# Fitting a minibinder to peptide deformylase

Peptide deformylase from *Carboxydothermus hydrogenoformans* presents a chemically mixed site, where acidic side chains and exposed loop backbone lie beside nonpolar patches. A binder must cover those patches while compensating any polar groups it strips of water. All structures and outcomes here are computed, not measured.

Target sequence: MAVYKVVEIGDPILKEIAKPIKEITPNIIKLLENMADTMYAYNGVGLAAPQIGVSKRAIVVDVGEGLIELINPEIIEVSGEEKDIEGCLSVPGVQGEVVRAKKVTVKGLNRYGEEIVIPAEGLLARAFQHEIDHLNGILFVEKADNIVRKGR

Starting binder sequence: QRLPRPRSAEEAVEILRRYGGPEGRAAAARYLADNSRRARRRLEHYAAIAFAKYNGRPEEIPF

A model of the two together, with the target as the first chain:
């Protein structure tokens, strides 16, 4: 178990296109565990591997419905639109309104290498879209309106 | 009616019993059985989400 310092805006790793995971090794399993521990320690509902300094396509999400781990996640279906407030562990003290698809279907591998397909809506759909953007070097502030900096 | 922000693990357990759904209640039960740092982090995670959802405060949910 390890809690990592979350990488913040300005670090070039957050702008990289994360690389696909070709093999699920014990190190990848440990990566997923460290990502989850870090997410929970920071009270986040999601985390992408680049946010702990690993440029690989893995995400974890828990919006109050249990931990979801996805390797090489891909959005295969979208519908609807919804605007809501987002913040990010990698952009501390900043919030903004982001339009996302209201519903998405995400495909990826679990830690056992099995393909899983997850239909999602609402907060879960938003979390998936936010975390997958991190794998493509996209921060939410690039999509947000009405950006507000909280605290000093 | 607003849900008060939990100020202790005990208050977080009470929030989750009422508003945490199956996963929140499981996290509360796990914390009560095991006071580990991990169990407490899970407890606090679900309590924070329940608080934000119940009070209509999406700005309290970090991604």
């Amino acid at each position: 178990m390890a809690v990592y310092k979350v990488v913040e805006i300005g670090d070039p790793i957050l702008k990289e296109i994360a690389k696909p995971i070709k093999e699920i090794t014990p190190n990848i399993i440990k990566l997923l565990e460290n990502m989850a521990d870090t997410m929970y320690a920071y009270n986040g509902v999601g985390l992408a591997a680049p946010q702990i300094g690993v440029s690989k396509r893995a995400i974890v999400v828990d919006v109050g419905e249990g931990l979801i781990e996805l390797i090489n996640p891909e959005i295969i279906e979208v519908s609807g639109e919804e605007k809501d407030i987002e913040g990010c562990l990698s952009v501390p003290g900043v919030q903004g309104e982001v339009v996302r698809a209201k519903k998405v279907t995400v495909k990826g591998l679990n830690r056992y290498g099995e393909e899983i397909v997850i239909p999602a809506e609402g907060l879960l759909a938003r979390a998936f879209q936010h975390e997958i953007d991190h794998l493509n070097g996209i921060l939410f502030v690039e999509k947000a309106d009405n950006i507000v900096r909280k605290g000093r | 009616q607003r849900l008060p922000r939990p100020r202790s693990a005990e208050e977080a357990v009470e929030i989750l019993r009422r508003y945490g759904g199956p996963e929140g209640r499981a996290a509360a039960a796990r914390y009560l059985a095991d006071n580990s740092r991990r169990a407490r982090r899970r407890l606090e995670h679900y309590a924070a989400i329940a608080f934000a959802k119940y009070n209509g405060r999406p700005e309290e949910i970090p991604f």

The 63-residue binder meets the site mainly through its third helix and the C-terminal loop that follows. Each round mutates the best design so far and is compared with it.

## Round 1: H45N

Binder H45, in helix 3, touches target Y40, V45 and D62 and hydrogen-bonds to the D62 backbone. H45N is predicted to make the design bind far worse. No reliable pose emerges, but asparagine may be too small and polar to replace the ring.

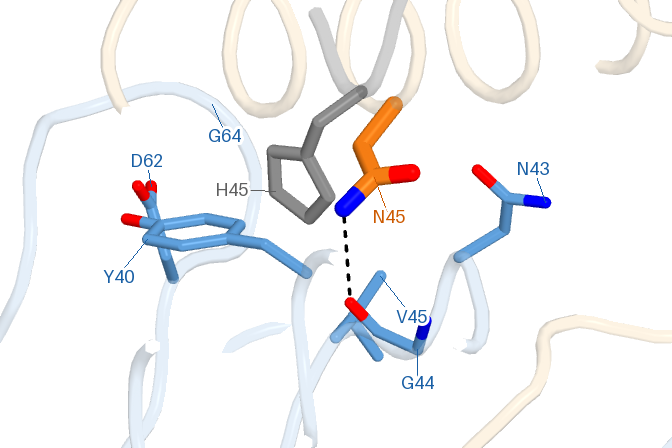
H45N, with the old side chain gray, the new one orange, and target residues including Y40, V45 and D62 blue. The close-ups each come from a single predicted structure, whose polar contacts are dashed; the text follows the consensus of the predictions, so the two can differ.

## Round 2: R42F and F63Y

Binder R42, in helix 3, rests against target Y40. The terminal F63 sits among target V45, E86, L123, R126, A127 and H130, forming backbone hydrogen bonds with G87 and L89. With both mutations, the target is expected to be held much more weakly. The pose is too uncertain to explain why.

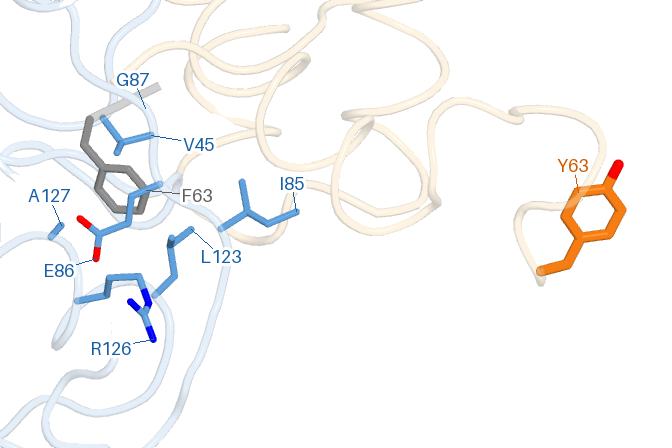
F63Y, laid onto the earlier design's pose, near target V45, L123 and R126.

## Round 3: F63Y

F63Y alone adds a hydroxyl to the binder ring in that pocket. This pushes predicted binding downward. Tyrosine keeps the same neighbours but loses the backbone bond to target G87, suggesting that the hydroxyl shifts the residue.

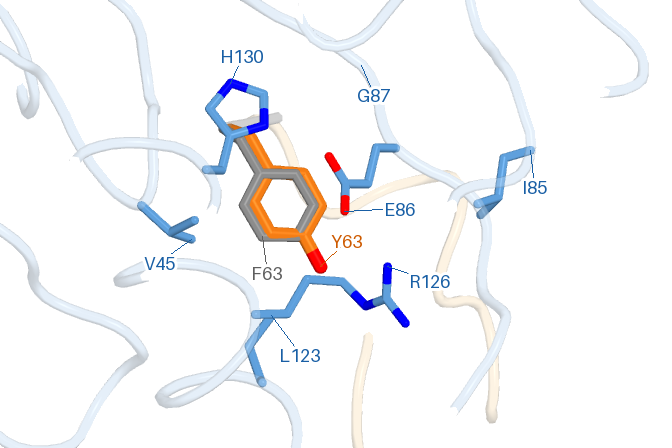
F63Y among target V45, G87, R126 and H130.

## Round 4: I49L

Binder I49, in helix 3, contacts target V45, V63 and G64. I49L is predicted to leave binding about unchanged and is set aside. Leucine retains the first two contacts, so a similar nonpolar volume probably suffices.

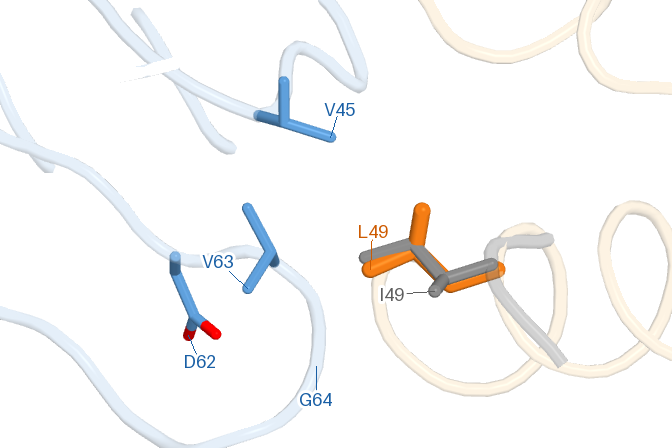
I49L beside target V45, V63 and G64.

## Round 5: H45F and P62T

Binder H45 lies against target Y40, V45 and D62, while loop residue P62 touches target G44 and bonds backbone to backbone with V45. The pair gives a large predicted affinity gain and is carried forward.

Binder F45 gives up the hydrogen bond to target D62 but adds contact with N43. Binder T62 keeps its backbone bond and now meets target C88 and L89. Broader packing at either position could be responsible, since neither mutation is tested alone.

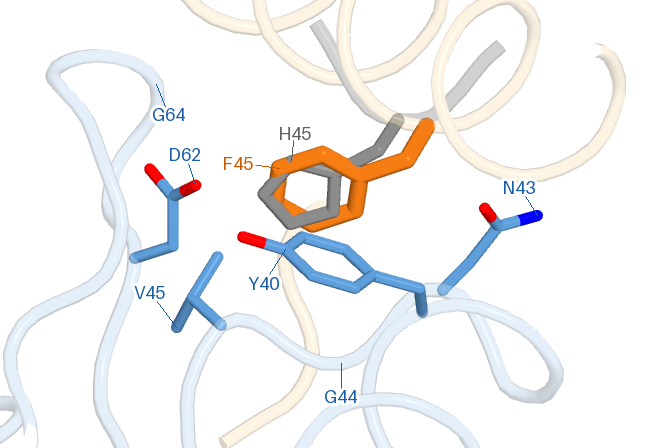
H45F beside target Y40, N43, V45 and D62.

## Round 6: Y46H and F63I

Binder Y46, in helix 3, hydrogen-bonds to target D62 and touches G64, while binder F63 occupies the pocket. Together the mutations make the modelled design bind worse. Histidine no longer reaches target D62, and isoleucine loses target L123 and the backbone bond to L89. Either shorter side chain could account for the decline.

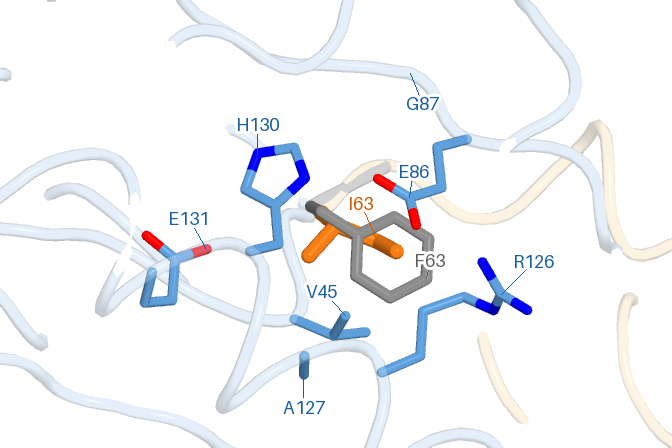
F63I among target V45, E86, R126 and H130.

## Round 7: K53L and F63Y

Binder K53, in helix 3, hydrogen-bonds to the target V63 backbone and forms a salt bridge with E65; binder F63 fills the pocket. Should both mutations be adopted, the target is expected to be held about as tightly. Leucine only grazes target V63 and L123, and tyrosine loses the L89 bond. The lysine's polar links appear dispensable, though neither mutation is kept.

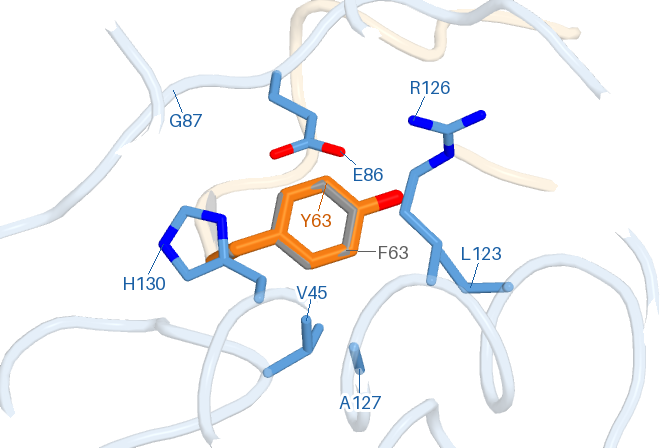
F63Y among target V45, L123, R126 and H130.

## Round 8: F63Y

Binder F63, still bonded to target G87 and L89, now changes alone. F63Y moves predicted binding essentially nowhere. The L89 bond goes, as does binder I61's contact with target L123. Unlike in round 3, the G87 bond survives, which may explain why this background tolerates tyrosine.

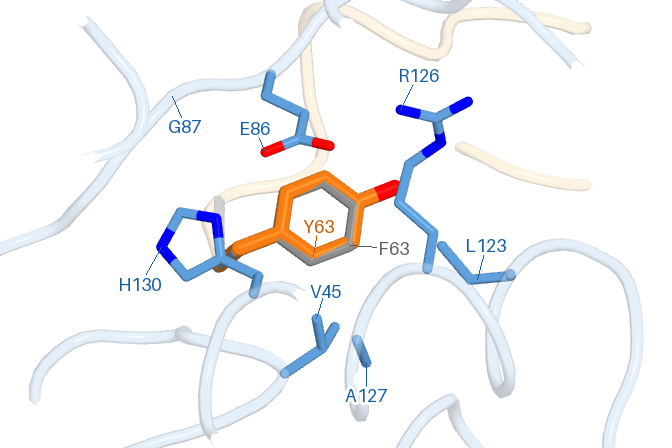
F63Y near target G87, L123 and H130.

## Round 9: E23A

Binder E23, in helix 2, lies against target E65 and G66. E23A is predicted to strengthen binding and joins the best design so far. Alanine touches only E65, so the benefit plausibly comes from removing a negative charge beside the target's carboxylate.

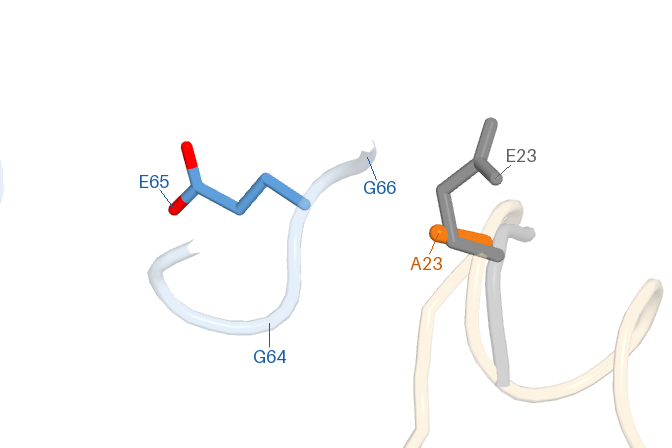
E23A beside target G64, E65 and G66.

## Round 10: P58R and E59D

Binder loop residues P58 and E59 both touch target I85, and E59 has a backbone hydrogen bond with target Q95. The variant's predicted affinity is roughly level. Both I85 contacts vanish, while the Q95 bond persists. Arginine pairs with target D84 but approaches the positive R126, so gains and losses may cancel.

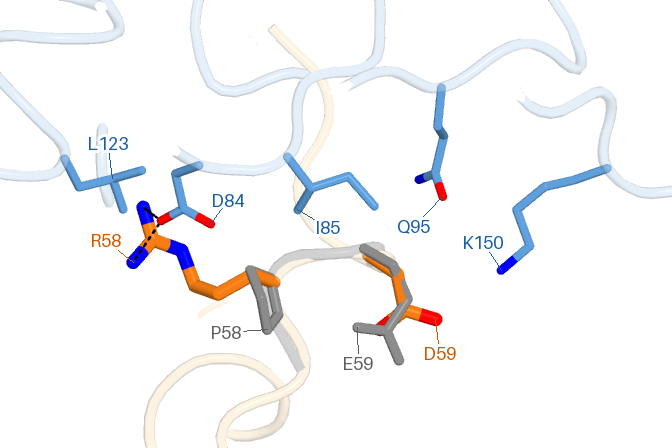
P58R and E59D near target D84, I85 and Q95.

## Round 11: E59D

E59D alone shortens the binder side chain that meets target I85. The modelled design binds much as before. Aspartate loses I85 but keeps the backbone bond with Q95, suggesting that the lost contact contributes little.

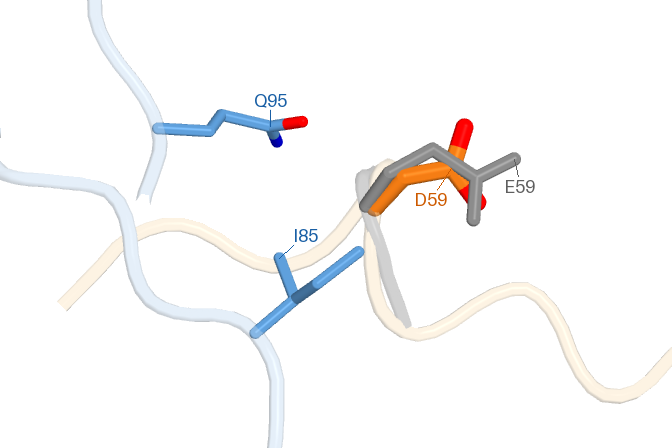
E59D beside target I85 and Q95.

## Round 12: R41A

Binder R41, in helix 3, contacts target A41. With R41A, the target is expected to be held about equally tightly. The new alanine merely brushes target Y40, implying that the long arginine adds little.

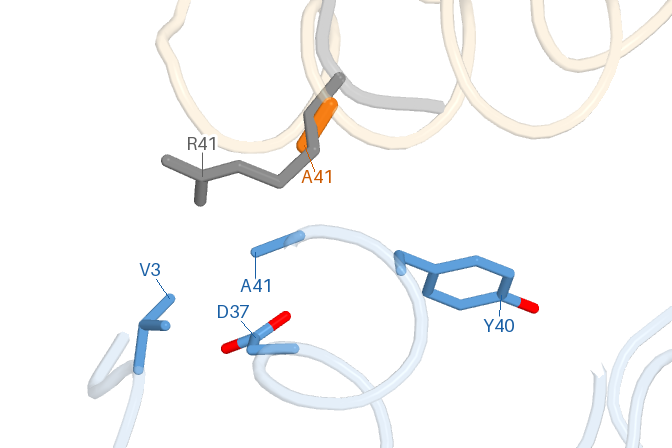
R41A near target D37, Y40 and A41.

## Round 13: E59L and F63G

Binder E59 engages target I85 and Q95, while binder F63 supplies the ring in the pocket. The two mutations push predicted binding sharply downward.

The loop rearranges: leucine meets target L123, glycine's backbone bonds to target Q51 and H134, and binder I61 takes over the bond to target G87. Binder F45 and I49 both lose target V45. Removing the ring is a likely cause, although E59L may contribute.

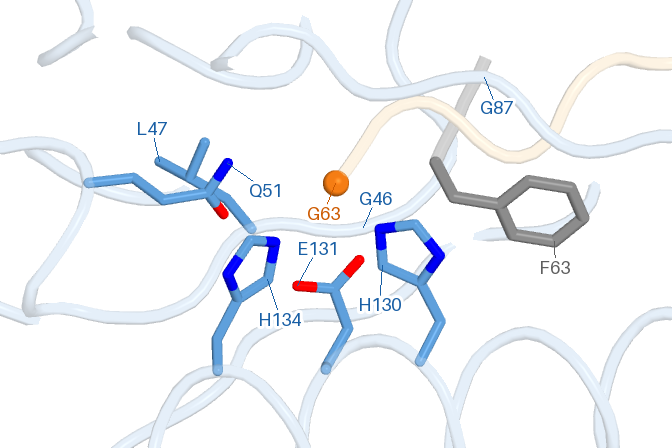
F63G near target Q51, G87, H130 and H134.

## Round 14: P58R

Binder P58, resting on target I85, now changes alone. P58R is predicted to leave binding essentially unchanged. Arginine again forms a salt bridge with target D84 close to R126, where repulsion may offset the attraction.

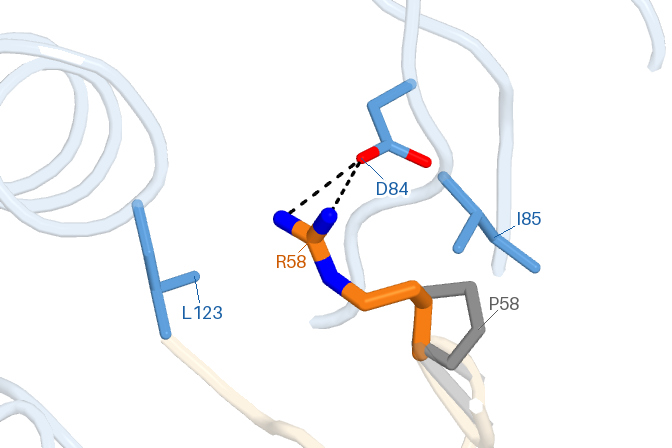
P58R near target D84, I85 and L123.

## Round 15: R41F

R41F places a ring where the binder's arginine touches target A41. Predicted affinity stays near parity. Phenylalanine spreads across target M1, V3, Y40 and A41 without evident benefit. Since alanine serves equally well, this position is probably peripheral.

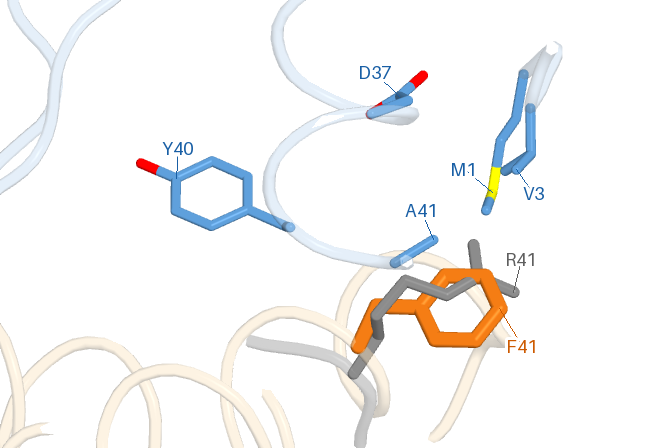
R41F beside target M1, V3, Y40 and A41.

## Round 16: I49L and F63Y

In the best design so far, I49 touches target V45 and G64, and the pocket residue F63 bonds to target G87. The mutations make no appreciable difference to modelled binding. Leucine trades target G64 for V63, tyrosine preserves the pocket contacts, and binder K53 loses its salt bridge. Both replacements seem conservative enough to be accommodated.

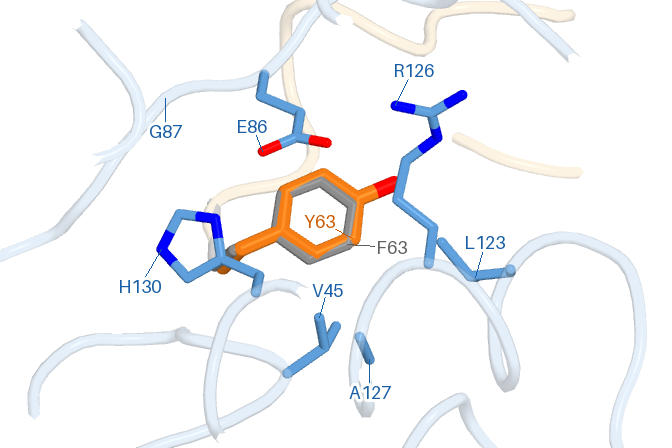
F63Y among target V45, G87, R126 and A127.

## Round 17: K53G and F63Y

Binder K53 links to target V63 and E65, while binder F63 sits in the pocket. Should both mutations be adopted, the target is expected to be held far more weakly.

Tyrosine keeps the pocket contacts, but glycine finds no lasting partner. Binder R42 loses its salt bridge to target D37, and binder F45 and I49 leave target V45. Because F63Y was tolerated in rounds 7 and 8, with and without K53L, suspicion falls on glycine, whose flexibility may destabilize helix 3.

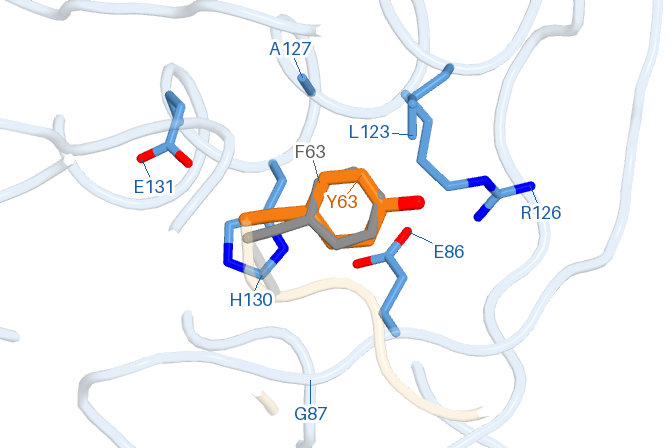
F63Y near target E86, R126, H130 and E131.

## The resulting design

The best design overall carries E23A, H45F and P62T and is predicted to bind far better than the starting binder, with a confidently modelled interface.

Final binder sequence: QRLPRPRSAEEAVEILRRYGGPAGRAAAARYLADNSRRARRRLEFYAAIAFAKYNGRPEEITF

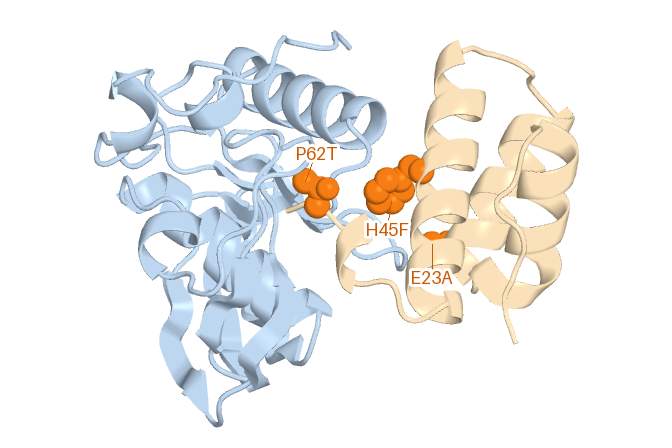
The final complex, with the target pale blue, the binder pale orange, and side chains that differ from the start as orange spheres.

## What this target wants from a binder

The predictions favor an intact helix 3 paired with a loop that ends in an aromatic ring. Phenylalanine at binder position 63 suits the pocket around target V45, L123 and H130, and tyrosine is tolerated once F45 and T62 are present. Those two are favored as a pair, offering a nonpolar ring against target Y40 and V45 and a small residue beside C88 and L89.

Elsewhere on the binder, the predictions support isoleucine or leucine at 49, a helix-compatible residue such as lysine or leucine at 53, and uncharged alanine at 23. Keeping Y46 bonded to target D62 looks prudent, although its role is never isolated. Binder positions 41, 58 and 59 appear more permissive.

The predictions disfavor asparagine at binder position 45, glutamate facing target E65 and, judging from paired mutations, glycine at binder position 53 or 63.